Side-chain swaps in a minibinder against an Alicyclobacillus FeS cluster biogenesis domain-containing protein

The target was an FeS cluster biogenesis domain-containing protein from Alicyclobacillus.

Target sequence: MQTKIGIRLTDGAKRHLSAWQAEEPSTLFRIQASPACGGANWMLTPVENAWDSDTVVQIEGFSFVYSNFLEYLMEDVELDWLEDEDFDGPIFRVGDNRFGCA

Starting minibinder sequence: SKYLSAREQGLYFRDVAKEVVKERGLENVTLDSFLKTARRVLKRKGVSEEKIDDFVRNARDMYENEGPGAFIMMIKMLLN

Computed backbone of the complex, before any changes:
């Protein structure tokens, strides 16, 4: 089966990524596993380059990069951006699960 | 080809992760134990030595670039 890229961006995510990209037009947004909060979590990290074992994809004018090892997790991912008193940052929803550490 | 596709890398990582956790438990997984299990599992699956070497190189590179915490988290996420 062809690898199906199912990364979806909310309006909040697009606003924050656009602001970053306006200042750094060549940014790649790396999706990584995070050891934080004692559990499964995801991070979004602006980087300049992909590594050899990465996949780079274009979604709605943004460049995303992730390790090939995560390939099977990228089929159904929503990137949102949450802003509240305790958290201001990216939130990932993978399938029915929400991943994010405030 | 001597090199793994992105799909092959993901598939093999998942298969090896399942085996190493089954053998040792997630808390006892190290890069070295993961790589030893990888060579055994992939050889058993008929993967060429060149592709096994490529997998091992890519796993070491990922571990060095992202760190041991991210490595373990990737394994955990693939098993849940």
């Amino acid at each position: 089966m062809q690898t199906k890229i199912g990364i979806r961006l909310t309006d909040g995510a697009k606003r924050h990524l656009s602001a970053w990209q306006a200042e750094e037009p060549s940014t790649l947004f790396r999706i990584q596993a995070s050891p934080a909060c004692g559990g499964a979590n995801w991070m979004l990290t602006p980087v300049e380059n992909a590594w050899d074992s990465d996949t780079v994809v274009q979604i709605e004018g943004f460049s995303f990069v992730y390790s090939n090892f995560l390939e099977y997790l990228m089929e159904d991912v929503e990137l949102d951006w949450l802003e509240d008193e305790d958290f201001d940052g990216p939130i990932f929803r993978v399938g029915d699960n929400r991943f994010g550490c405030a | 080809s001597k090199y793994l596709s992105a799909r092959e890398q993901g598939l093999y990582f998942r298969d090896v992760a399942k085996e190493v956790v089954k053998e040792r438990g997630l808390e006892n997984v190290t890069l070295d134990s993961f790589l030893k299990t990888a060579r055994r599992v992939l050889k058993r699956k008929g993967v060429s030595e060149e592709k096994i070497d490529d997998f091992v190189r890519n796993a070491r590179d990922m571990y060095e670039n992202e760190g041991p915490g991210a490595f373990i988290m990737m394994i955990k996420m693939l098993l849940n």

All structures and binding outcomes described here were predicted by computation, and none was measured.

Swapping the binder's Arg7 to Val and Met73 to Ser gave a variant that ranked lower than the starting design. Arg7 had hydrogen-bonded to and lain against the target's Tyr72, while Met73 had covered target residues Ala33 to Pro35, Gly39 and Ala40. The variant could not be placed reliably on the target. Both new side chains were shorter and may have left gaps, but their effects could not be separated.

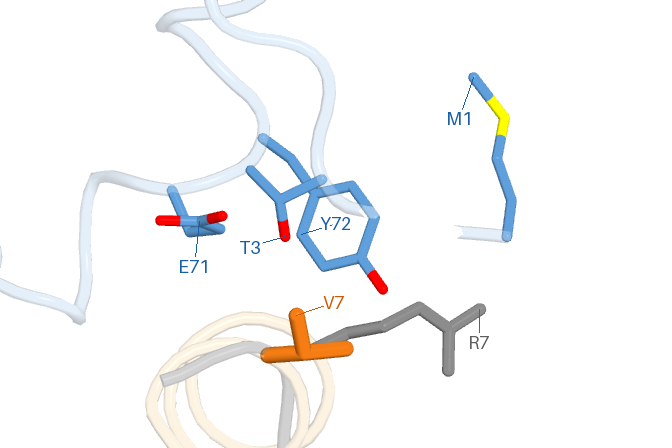
Arg7 to Val, laid onto the earlier pose near target Glu71 and Tyr72, with the old side chain gray, the new one orange and target residues blue. Throughout, dashed lines are the polar contacts of just the one model drawn; a bond that most other predictions lack is treated as absent in the text.

Changing Glu66 to Lys in the binder's third helix was predicted to diminish binding. The glutamate had formed a salt bridge with the target's Arg30 and rested on its Trp51. No dependable pose emerged with lysine, plausibly because an attractive pair of charges had become a repulsive one.

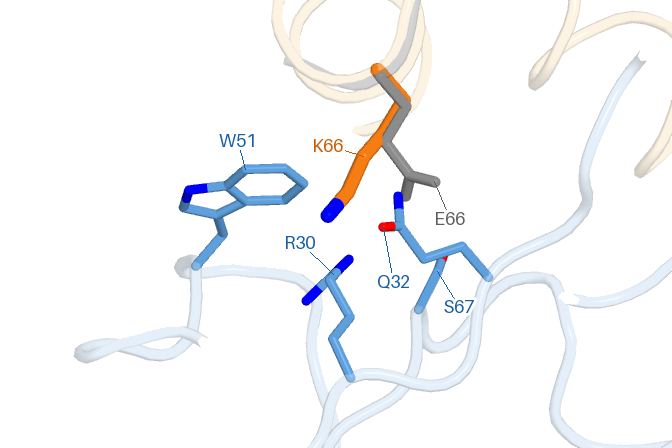
Glu66 to Lys, laid onto the earlier pose near target Arg30 and Trp51.

With Phe13 swapped to Leu in the binder's first helix, predicted affinity decreased. Phe13 had packed against the target's Phe69, and without it the binding mode became uncertain. Leucine is also hydrophobic, so the size or flat face of the aromatic ring probably mattered.

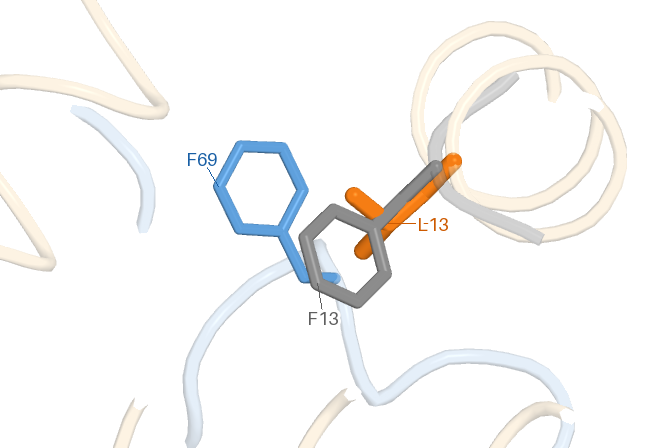
Phe13 to Leu, laid onto the earlier pose beside target Phe69.

The binder swaps Ala6 to Val and Met73 to Glu were together predicted to be deleterious. Ala6 had touched the target's Asn68, and Met73 had occupied the largely nonpolar patch around its Pro35. The resulting complex was too uncertain to interpret. A charge may have been costly on that patch, or the branched valine may have fitted poorly.

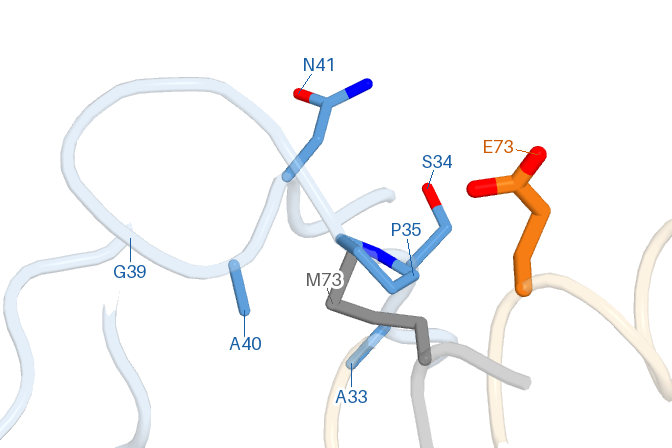
Met73 to Glu, with target Ala33, Ser34, Pro35, Gly39 and Ala40.

When the binder's Ala6 was changed to Pro, the modelled interface improved. Proline kept the contact with target Asn68 and also reached Glu71. Its rigid ring is often tolerated near the start of a helix and may have supplied extra surface there. Binder Arg7 exchanged its hydrogen bond to target Tyr72 for a salt bridge with Glu75, and binder Asp61 gained a hydrogen bond to the backbone of target Asp52, despite their like charges. Packing was lost between binder Ala59 and target Phe69, and between binder Glu66 and target Trp51. This variant became the best design so far.

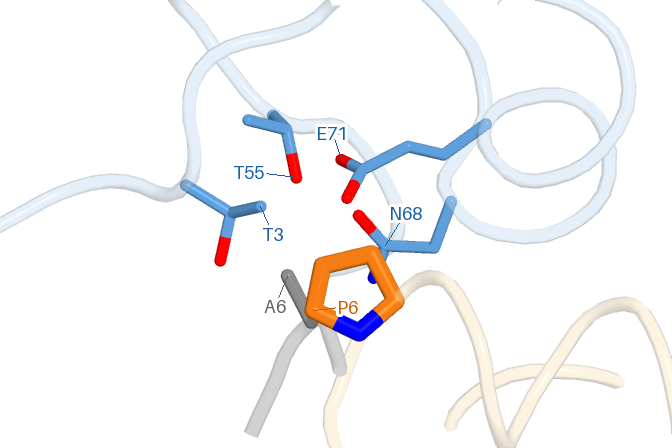
Ala6 to Pro, with target Asn68 and Glu71.

On that background, swapping Asn65 to His in the binder's third helix was predicted to boost binding greatly. Both residues packed against the target's Trp51, but histidine offers an aromatic ring, which may have matched the broad indole better than a small amide did. The backbone of binder Met62 also gained a hydrogen bond to target Ser53, while binder Gln9 lost one to target Asn68. His65 was carried forward with Pro6.

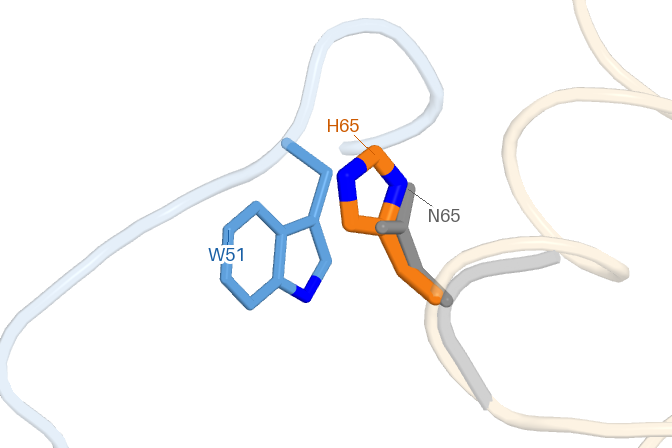
Asn65 to His, beside target Trp51.

A variant combining the binder swaps Met73 to Phe and Asn80 to Leu ranked far lower than the best design so far. Met73 had rested on the target's Pro35, whereas the terminal Asn80 had only grazed its Pro35 and Phe99. No credible placement was found for the variant. A rigid ring may have crowded a site that suited flexible methionine, although the loss of the polar terminal side chain could also have contributed.

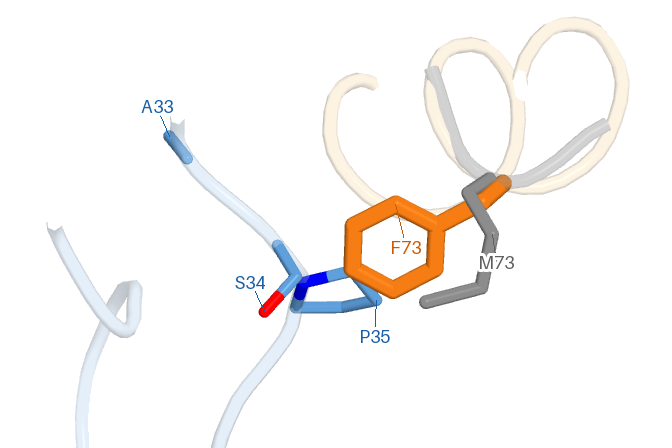
Met73 to Phe, laid onto the earlier pose near target Ala33, Ser34 and Pro35.

Predicted affinity increased when the binder's Ala59 was swapped to Val and its Met77 to Ile. Alanine had scarcely reached the target's Phe69, whereas valine packed against it. Isoleucine kept methionine's contacts with target Ala33, Ser34 and Pro35 but gave up Ala40. Elsewhere, binder Met73 met target Ser34, binder Asn80 hydrogen-bonded to the backbone of target Ala36, and Gln9 replaced Asn58 as the binder's hydrogen-bond partner for target Asn68. Closer hydrophobic packing was a plausible cause, though neither swap was tested alone. Both joined the best design so far.

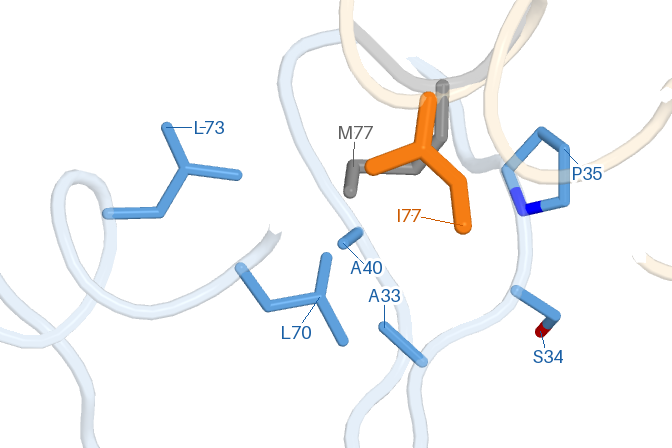
Met77 to Ile, with target Ala33, Ser34, Pro35 and Ala40.

The modelled interface deteriorated after the binder swaps Gly10 to Ala and Leu11 to Ala. Ala10 packed against the target's Phe69 and Tyr72, which glycine had only brushed, and Ala11 still touched Tyr72 with a much smaller side chain. The hydrogen bond to target Asn68 passed back from binder Gln9 to Asn58. Binder Leu78 gained contact with target Phe69, but binder Lys76 and Ile77 lost target Pro35 and Ala33, respectively. Thinner coverage of the tyrosine, or a shift caused by the added methyl group at position 10, may have been responsible.

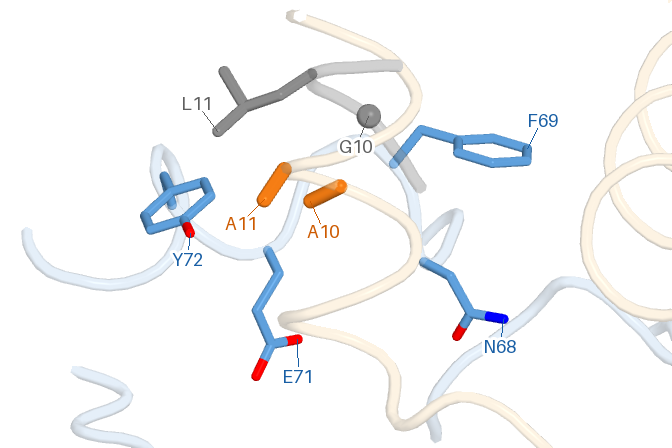
Gly10 to Ala and Leu11 to Ala, with target Asn68, Phe69, Glu71 and Tyr72.

Swapping the binder's Arg7 to Glu and Val59 to Arg was predicted to be strongly deleterious. These residues had packed against the target's Tyr72 and Phe69, respectively, and the variant had no well-defined pose. Either swap could have been at fault, since one brought a negative charge near target Glu71 and Glu75 and the other put a long, charged side chain into a hydrophobic contact.

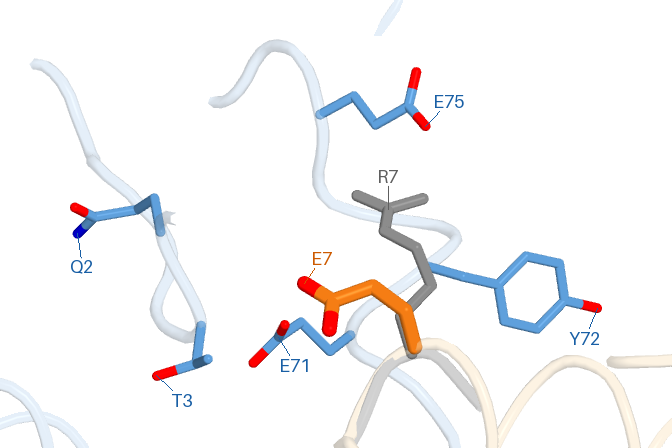
Arg7 to Glu, laid onto the earlier pose near target Glu71, Tyr72 and Glu75.

With Asp61 changed to Lys in the binder's third helix, predicted affinity decreased sharply. The aspartate had sat close to the target's Asp52, so charge alone would have argued for lysine. However, it had also hydrogen-bonded to target Ser53 and to the backbone of both Asp52 and Ser53. Lysine kept only packing against Asp52, and binder Asn58 lost contact with Ser53. The short carboxylate's hydrogen bonds apparently outweighed the repulsion.

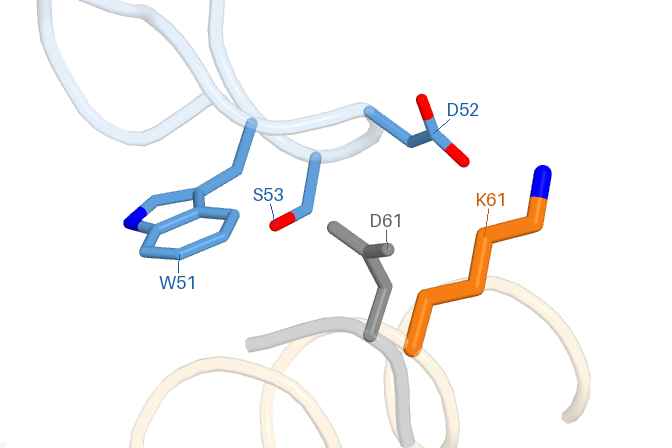
Asp61 to Lys, with target Trp51, Asp52 and Ser53.

Returning the binder's His65 to Asn while swapping Ile77 to Pro was predicted to diminish binding severely. His65 had lain on the target's Trp51 and Ile77 on its Ala33 to Pro35, and the new complex could not be modelled with confidence. Asparagine had already ranked well below histidine at this position. Proline, which lacks a backbone amide hydrogen, may additionally have distorted the binder's fourth helix.

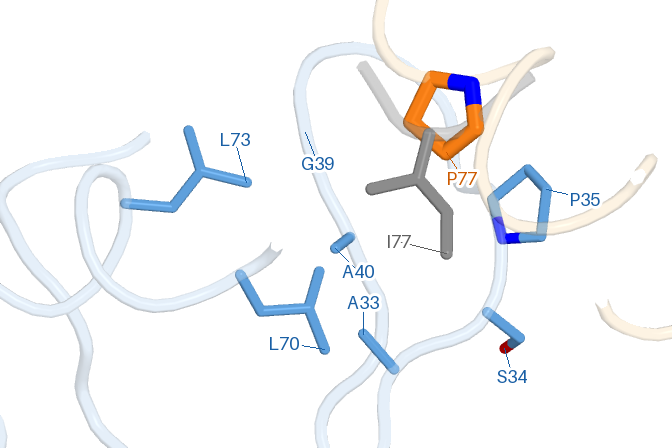
Ile77 to Pro, laid onto the earlier pose near target Ala33, Ser34 and Pro35.

The variant with Lys76 swapped to Asn in the binder's fourth helix ranked lower. Both side chains touched the target's Pro35, but binder Asn80 lost its hydrogen bonds to the backbone of target Ala36 and Gly39. Binder Asn58 regained one to target Asn68. Asparagine is shorter than lysine and less suited to a helix, so it may have unsettled the binder's C-terminal end.

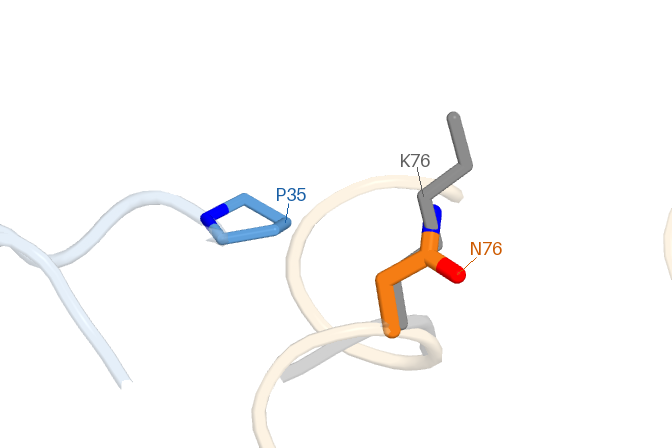
Lys76 to Asn, beside target Pro35.

Changing Lys22 to Arg in the binder's first helix was predicted to be neutral. Neither residue made a lasting contact with the target, and the positive charge was preserved, which probably explained the similar ranking. The best design so far kept its lysine.

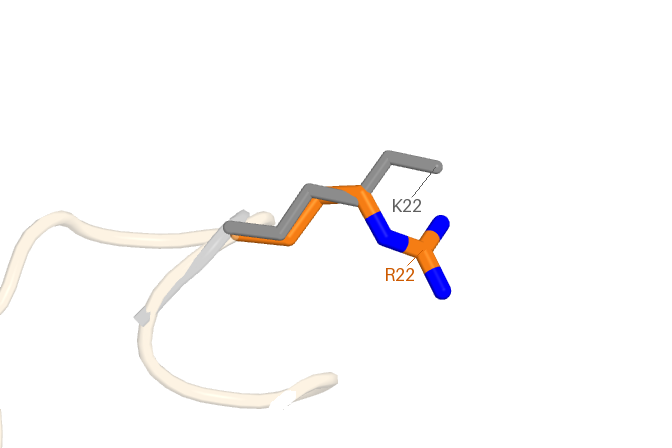
Lys22 to Arg, with no target residue close enough to be drawn.

When the binder's Phe13 was swapped to Arg, the modelled interface deteriorated markedly. In place of the ring's contact with target Phe69, no reliable arrangement was found. As with leucine earlier, the result suggested a need for the aromatic ring, and arginine may have added the cost of burying a charge.

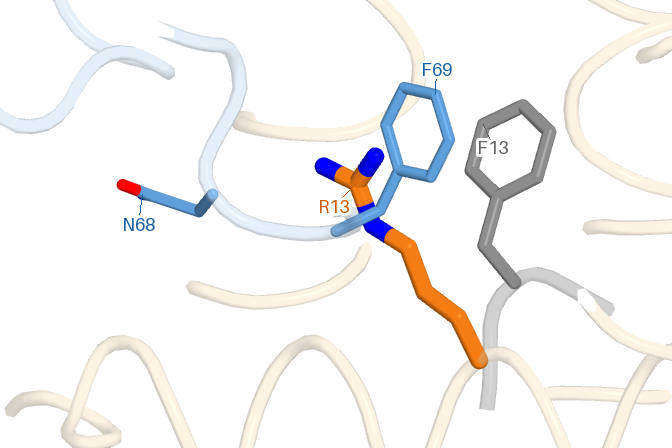
Phe13 to Arg, with target Asn68 and Phe69.

Swapping the binder's Leu11 to Lys gave a variant that ranked far lower. Leucine had packed against the target's Tyr72, and the lysine variant lacked a convincing pose. A flexible, charged side chain probably covered the tyrosine less well than a branched hydrocarbon.

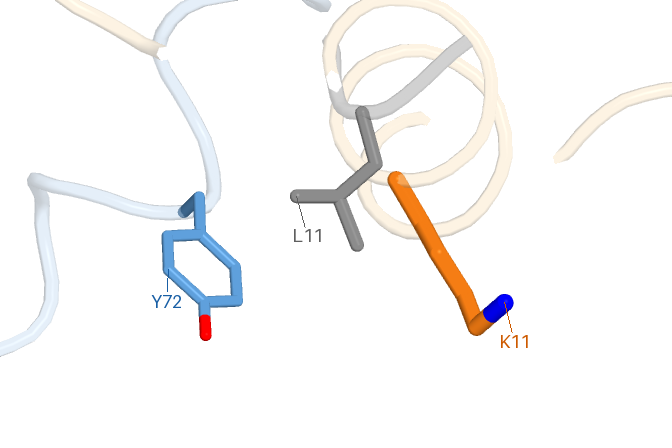
Leu11 to Lys, beside target Tyr72.

The best design overall carried Ala6 to Pro, Ala59 to Val, Asn65 to His and Met77 to Ile. It ranked far higher than the starting design, and its interface was predicted with confidence.

Final minibinder sequence: SKYLSPREQGLYFRDVAKEVVKERGLENVTLDSFLKTARRVLKRKGVSEEKIDDFVRNVRDMYEHEGPGAFIMMIKILLN

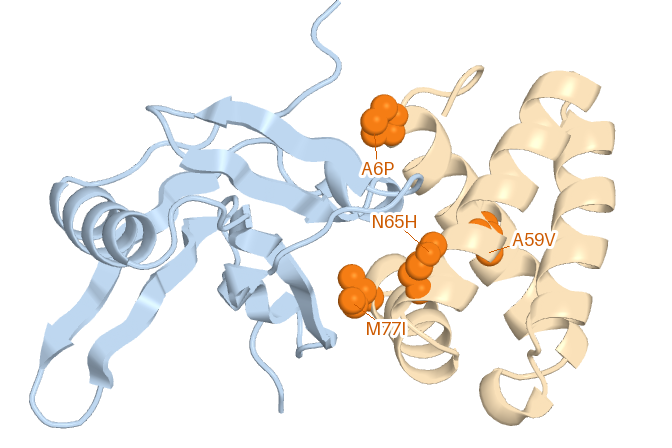
The whole final complex, with the target pale blue, the binder pale orange and the side chains that differ from the start as orange spheres.

For this target, the predictions favored hydrophobic coverage of the helix bearing Phe69, Leu70, Tyr72 and Leu73. The binder supplied an aromatic Phe13 along with Phe55, Val59, Met62 and Met74 around target Phe69, and Leu11, Leu78 and Arg7 against target Tyr72. Binder Pro6 and Gln9 met target Asn68 with a compact ring and a hydrogen-bonding amide. Nearby, the predictions favored the ring of binder His65 on target Trp51, an acidic residue at binder position 66 opposite target Arg30, and the carboxylate of binder Asp61 against the target's Asp52 and Ser53. The patch around target Pro35 was served by the binder's nonpolar Met73 and Ile77 and its long Lys76, with binder Asn80 bonding to the adjoining target backbone.

The predictions argued against placing charges on the binder's hydrophobic positions 11 and 13, removing the ring at 13, shortening Lys76, or reversing the charge at 61 or 66, even where a nearby like charge made reversal look attractive. More tentatively, because these swaps came only in pairs, they disfavored replacing Arg7 or Met73, or introducing arginine at 59 or proline at 77.